User: The target is mitochondrial L-2-hydroxyglutarate dehydrogenase.

Target sequence: MDVLWLDAESAGASMAVHSRVTGVTAEAARKLVHVEDVNTGERSTVGARWLVNAAGLGAQAVAASIQGVPASSIPPRRLAKGSYFALSGCGAPFSHLIYPLPEDGGLGVHLTIDLGGQAKFGPDVEWVDSIDYSVDPSRGDKFYSAIRSYWPGLRDGALVPSYSGVRPKVSGPGEPAADFVLQGARRGHGVRGLVNLFGIESPGLTASMAIAARVLALLRG

Starting binder: MKLKKGDIIEIDGKDYKIIIPDEVDLNASKEPYPNGVTPLKVEDEDGNKYELIIIAQSYKVKPGTEVEYVLRDKNGNVKKFGIMRLR

This is the structural model for those sequences.
């Protein structure tokens, strides 16, 4: 993240933090992005020739807030929650990341190591109805057999709740994994100078650059 | 959960009556994209018309579920947005 921002700042980019888009209206040659400071409630408006909606979990609501975007162009939002569990009372037992191969209908529990050196196991996949980052301790019960497939030494009771993340999806449970959606005017929403991004997860540095190139092409037509 | 023409949706203490469609099921989805975001035409007590867009994230929407929404006027300008509780 910091490397990409340093490059953008060197090219003249500006960043505004603690800012929420409350709506977008059209002018002949630009869009007016209405913004609220989440700390102060102050409202402002920014004019932009091109608008890219990359709001993640908020992308559908932002798209619905853009003048001229038909509701029919907006894909559904699905929420996939992943919970992580940590080892109780010991340090990381491994020096490498472990990515088990998925089994039919099975849980592929990854091992990661956080900045403090603690082993984290996860995530699972849970389709949820709301954004809630709490970790249900009972979800750890199925982790034991999954982890023991590559670490038979895992003791009963060793896993404790750690953290969770909620990821935006455009496909649901039992459906094939769908790619994210990059939606331009011509084959999408009909609003010139707008690209909506739906279902974007953390794509990494190389994928982020490829997405940006595609977005630029969609903006140019 | 089904919504019908004539049903009342309350947003921030103000009532909006559904004009269109005659019926919609917020949980029914046969296709992934167009059916996941539910537009309704609604009317306030003064007869002003709006588009109310409900953004549901699952097939488990029931009375009491909180959903995201955007309320737009006839020109597409946002009048309200946020989270609302379905009844």
């Amino acid at each position: 993240m910091d490397v990409l921002w340093l490059d953008a700042e060197s090219a003249g980019a500006s960043m505004a933090v603690h800012s929420r888009v409350t709506g977008v209206t059209a002018e002949a040659a630009r869009k007016l992005v209405h913004v609220e400071d989440v700390n102060t409630g102050e409202r402002s408006t920014v004019g932009a020739r091109w608008l890219v909606n990359a709001a993640g979990l908020g992308a559908q609501a932002v798209a619905a807030s853009i003048q001229g975007v038909p509701a029919s162009s907006i894909p559904p939002r699905r929420l996939a929650k992943g919970s992580y569990f940590a080892l109780s009372g010991c340090g990381a037992p491994f020096s490498h990341l472990i990515y088990p191969l998925p089994e039919d209908g099975g849980l592929g529990v990854h091992l990661t190591i956080d900045l403090g050196g603690q082993a984290k196991f996860g995530p699972d996949v849970e389709w949820v109805d709301s954004i809630d980052y709490s970790v249900d301790p009972s979800r750890g019960d199925k982790f034991y057999s999954a982890i023991r497939s590559y670490w038979p030494g895992l003791r009963d009771g060793a896993l404790v709740p750690s953290y969770s993340g909620v990821r935006p999806k455009v496909s649901g449970p039992g459906e094939p994994a769908a790619d994210f959606v990059l939606q331009g005017a011509r084959r999408g929403h009909g609003v010139r100078g707008l690209v909506n991004l739906f279902g974007i997860e953390s794509p990494g540095l190389t994928a982020s650059m490829a997405i940006a190139a595609r977005v630029l092409a969609l903006l140019r037509g | 959960m089904k919504l019908k023409k004539g049903d009342i949706i309350e947003i921030d203490g103000k009532d909006y009556k559904i004009i269109i469609p005659d019926e919609v099921d917020l949980n029914a989805s046969k296709e992934p994209y167009p059916n996941g975001v539910t537009p309704l035409k609604v009317e306030d007590e003064d007869g002003n018309k709006y588009e109310l867009i409900i953004i549901a994230q699952s097939y488990k929407v029931k009375p009491g579920t909180e959903v995201e929404y955007v309320l737009r006027d006839k020109n597409g300008n946002v009048k309200k947005f946020g989270i609302m509780r379905l009844r």

All structures and binding effects discussed here are computed predictions, not laboratory measurements. What does Val78Leu in the binder do?

Reply: Predicted binding is far weaker. Val78 lies in a loop against target Ser65, whereas the leucine mutant cannot be placed reliably on the target. The longer side chain may not fit. The starting design remains the parent.

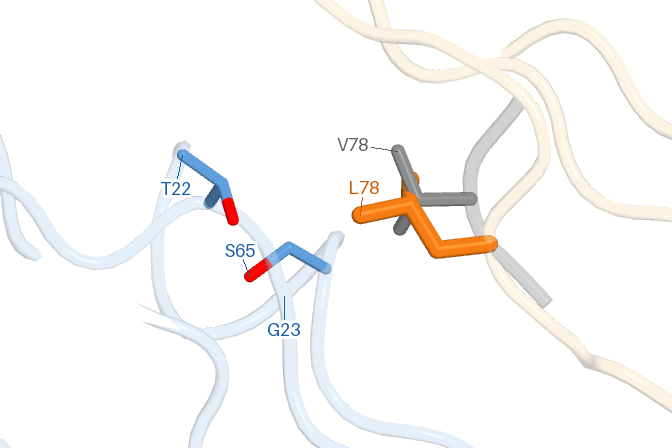
Val78Leu, with the old side chain gray, the new one orange, and target Thr22, Gly23 and Ser65 blue. The close-ups each come from a single predicted structure, whose polar contacts are dashed; the description keeps to bonds found in a majority of the models.

User: What about Phe81Met?

Reply: This replacement is expected to enhance affinity. Phe81, on a strand, touches target Arg20 and Thr22. Methionine keeps Thr22, leaves Arg20 and reaches Ala61 and Ser65 on a target helix. Binder Val70 and Val78 gain target Ser65 and Gly23, respectively, although binder Gln57 loses target Leu79 and Asp129. A nonaromatic side chain may fit better here. This mutant becomes the parent.

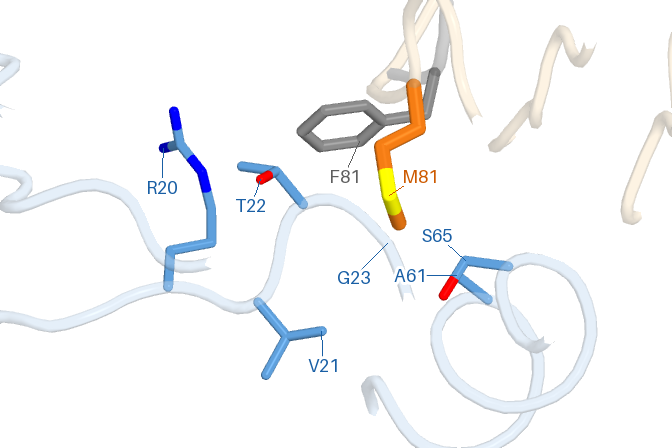
Phe81Met with target Arg20, Thr22, Ala61 and Ser65.

User: And Gly76Asn?

Reply: It scores below the parent. Gly76, in a loop, only grazes target Gln67. Asparagine rests against that residue, but binder Ser58 loses its packing with target Asp129. The loop may need glycine's backbone freedom, and Gly76 stays.

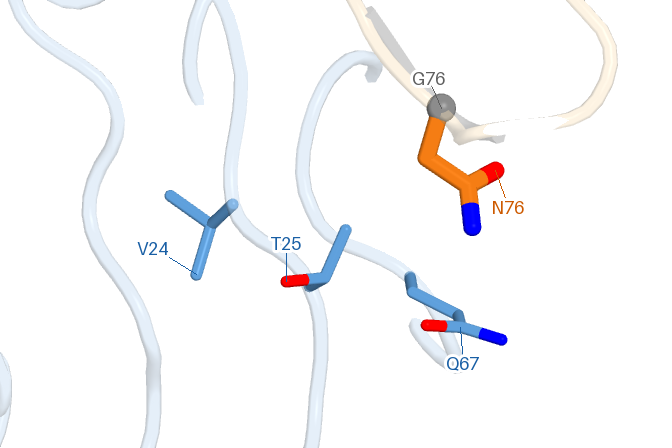
Gly76Asn near target Thr25 and Gln67, with the parent overlaid on the new pose.

User: How does Met81Leu fare?

Reply: Predicted binding is essentially unchanged. Leucine keeps target Thr22 but loses Ala61 and Ser65, suggesting that those contacts alone do not explain methionine's advantage over phenylalanine. Elsewhere, binder Asn35 gains target Arg78, and binder Val78 loses target Gly23. The parent keeps Met81.

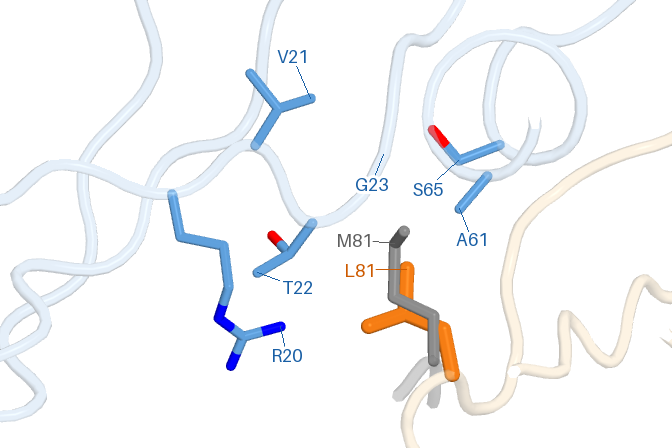
Met81Leu with target Thr22, Ala61 and Ser65.

User: What happens with Asn35Leu?

Reply: It scores about level with the parent. This loop position trades hydrogen bonds to the target backbone at Ala71 and Ile74 for packing against target Arg78. The loss and gain may cancel, and Asn35 is retained.

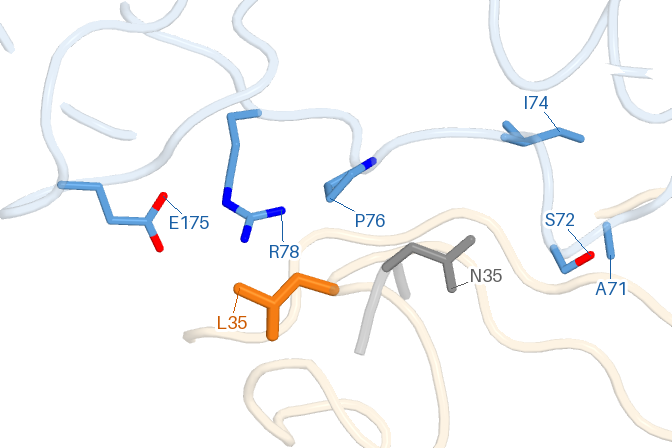
Asn35Leu with target Ala71, Ile74 and Arg78.

User: And Gly76Leu?

Reply: This mutant is predicted to bind far worse and is dropped. Leucine meets target Gly68 instead of brushing Gln67. Hydrogen bonds from binder Asn75 to target Gln67 and binder Tyr59 to target Arg78 disappear, as does binder Val70's contact with target Ser65. Bulk in this loop seems to disturb the wider interface.

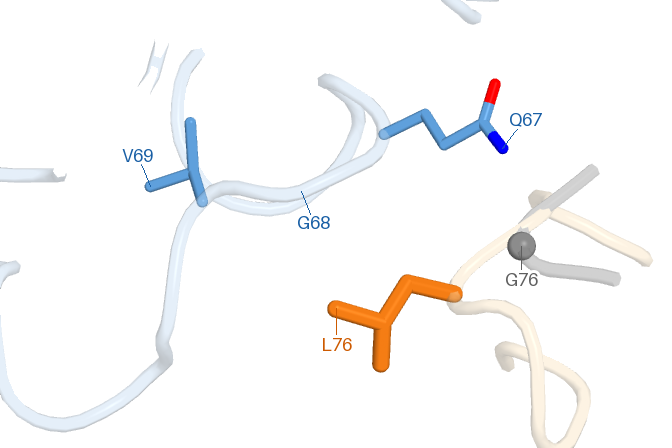
Gly76Leu with target Gln67, Gly68 and Val69.

User: What does Glu68Trp do?

Reply: It is expected to reduce affinity. Glu68, on a strand, forms a salt bridge with target Arg77, while tryptophan lies against target Ala61. That nonpolar contact apparently cannot make up for the charge pair, so Glu68 stays.

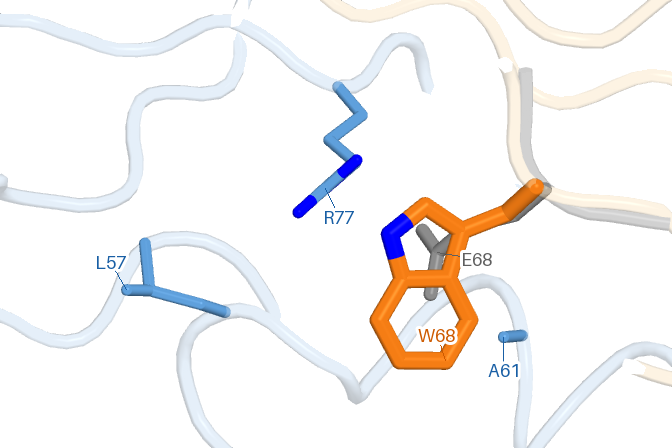
Glu68Trp with target Leu57, Ala61 and Arg77.

User: How about Arg72Glu?

Reply: It scores far below the parent and is set aside. From its strand, Arg72 hydrogen-bonds to the target backbone at Ala64. Glutamate cannot donate such a bond to a carbonyl oxygen, which may be why the mutant has no dependable binding arrangement.

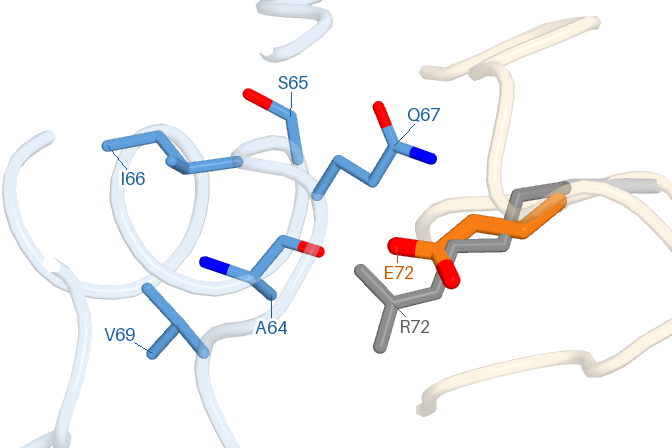
Arg72Glu overlaid on the parent's pose, with target Ala64 and Val69.

User: And Gln57Pro?

Reply: Predicted binding is stronger. In the parent, this loop glutamine touches target Arg77. Proline sits against target Asp129 instead, while binder Ser58 loses its packing there. Proline restricts the backbone and may hold the loop in a favorable shape. The new parent carries Met81 and Pro57.

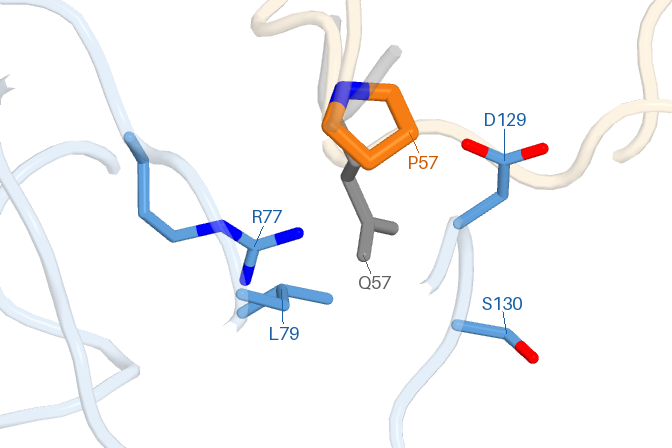
Gln57Pro with target Arg77, Leu79 and Asp129.

User: What about Arg72Leu?

Reply: This replacement is expected to reduce affinity sharply. In this parent, Arg72 hydrogen-bonds to the target backbone at Ala64 and Val69; with leucine, the binder's placement is uncertain. Neither leucine nor glutamate offers a side-chain donor, suggesting that these bonds matter. Arg72 stays.

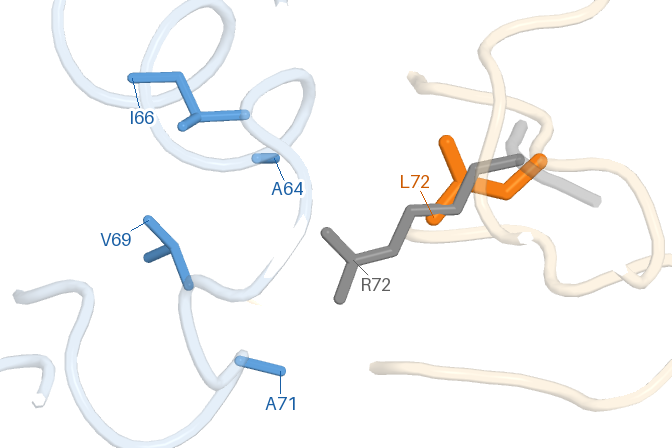
Arg72Leu with target Ala64, Val69 and Ala71.

User: How does Ile55Asn fare?

Reply: It is predicted to bind much worse and is not kept. Ile55 extends from a strand onto Gln60 and Ala61 of the target helix, and no trustworthy pose emerges with asparagine. Burying a polar amide here is probably costly.

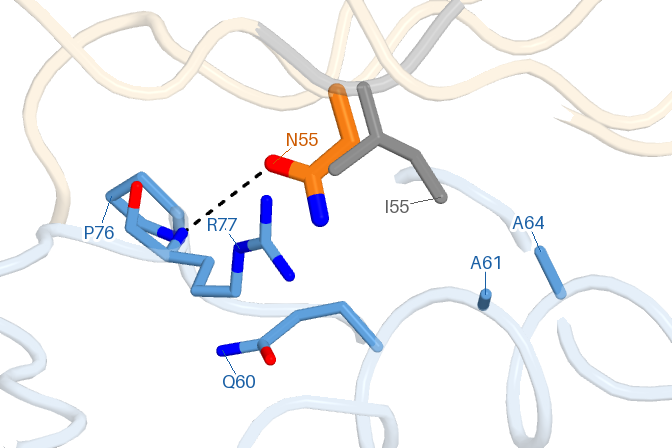
Ile55Asn with target Gln60, Ala61 and Ala64.

User: What happens with Asn77Ile?

Reply: The mutant is predicted to bind better. Asn77, in a loop, only skims target Thr25 and Gln67, whereas isoleucine settles against Thr25. Its hydrocarbon side chain plausibly suits threonine's methyl group. Ile77 joins Met81 and Pro57 in the parent.

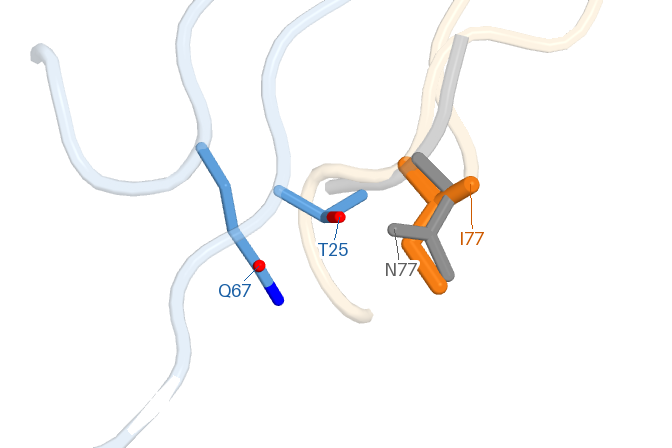
Asn77Ile with target Thr25 and Gln67.

User: And Ile55Met?

Reply: Predicted binding is weaker. Methionine keeps target Gln60 and Ala61 and adds Ala64, but binder Asn35 and Val70 lose target Pro75 and Ala61, respectively. Together with Ile55Asn, this suggests that both shape and nonpolar character count. Ile55 remains.

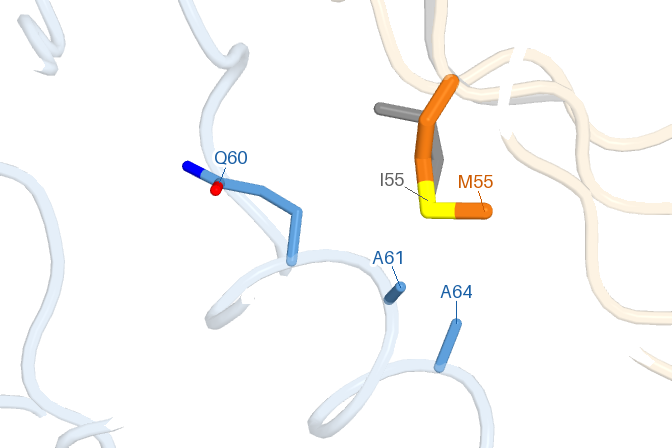
Ile55Met with target Gln60, Ala61 and Ala64.

User: What does Asn75Asp do?

Reply: Expected affinity is about the same. Either loop residue hydrogen-bonds to target Gln67 through its own backbone, which probably makes the side chain less important. The parent keeps Asn75.

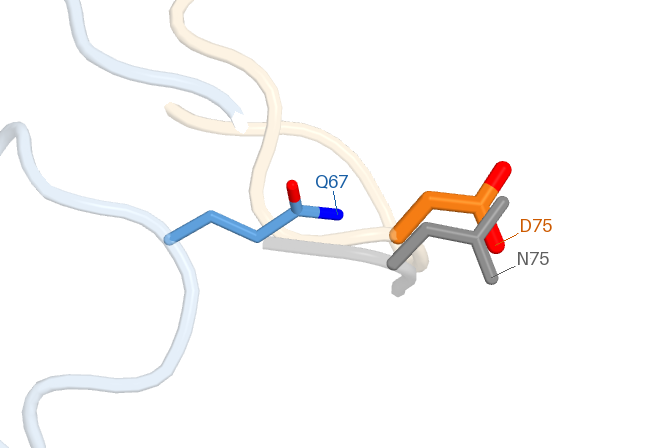
Asn75Asp with target Gln67.

User: How about Ile53Gln?

Reply: It scores far below the parent and is discarded. Ile53, on a strand, covers target Ala64 and Ala71, while the mutant finds no well-defined position. Alanine methyl groups offer an amide no hydrogen bonds, a likely reason for the drop.

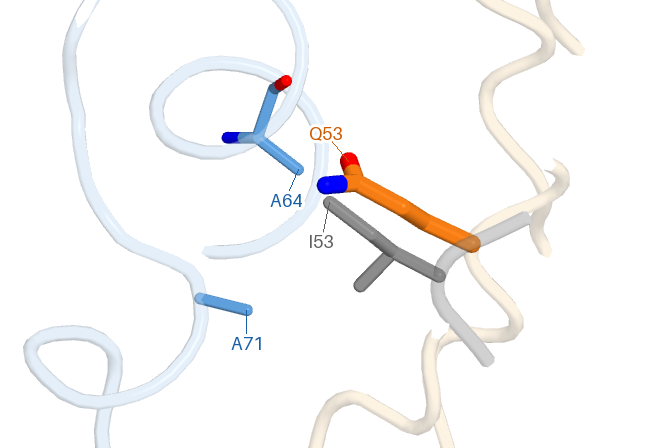
Ile53Gln with target Ala64 and Ala71.

User: And Val70Gln?

Reply: Predicted binding is much weaker. Val70, on a strand, nestles against target Ala61, Ala64 and Ser65; the mutant complex is too uncertain to assign contacts. Glutamine is probably too long or too polar for this spot, and Val70 stays.

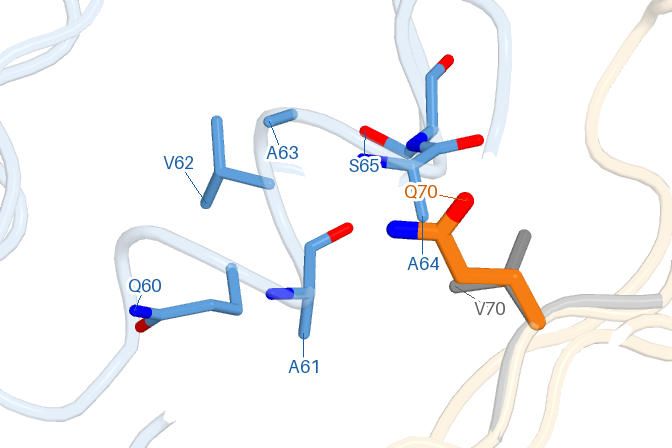
Val70Gln overlaid on the parent's pose, with target Ala61, Ala64 and Ser65.

User: Which design is best overall?

Reply: The one combining Gln57Pro, Asn77Ile and Phe81Met. It is predicted to bind far better than the starting design, with a confidently modelled interface.

Final binder: MKLKKGDIIEIDGKDYKIIIPDEVDLNASKEPYPNGVTPLKVEDEDGNKYELIIIAPSYKVKPGTEVEYVLRDKNGIVKKMGIMRLR

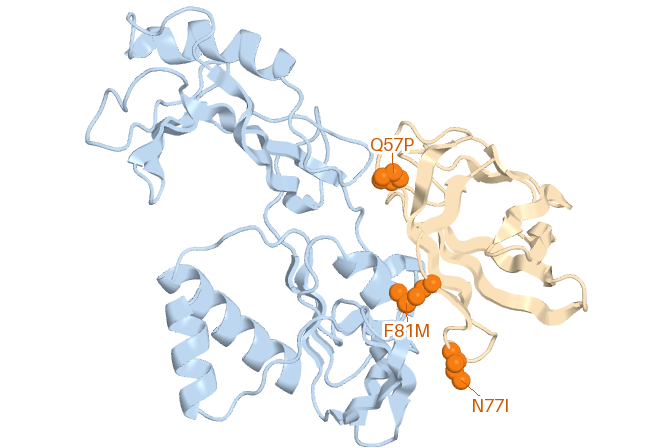
The final complex, with the target pale blue, the binder pale orange and the replaced side chains as orange spheres.

User: What does this target want from a binder?

Reply: The predictions favor branched nonpolar side chains at binder Ile53, Ile55 and Val70, covering the target's helical surface around Ala61, Ala64 and Ala71. Beside this patch, they favor a hydrogen-bond donor, binder Arg72, for the target backbone, and an acid, binder Glu68, for target Arg77.

The predicted gains come around that core: proline at binder position 57 by target Asp129, isoleucine at 77 by target Thr25, and methionine at 81 by target Thr22, where leucine does about as well. Binder positions 35 and 75 tolerate leucine and aspartate, respectively.

The predictions argue against amides in the nonpolar core, losing Arg72 or Glu68, and longer side chains at binder Ile55, Gly76 or Val78. An added contact does not by itself strengthen predicted binding, especially when others are lost along with it.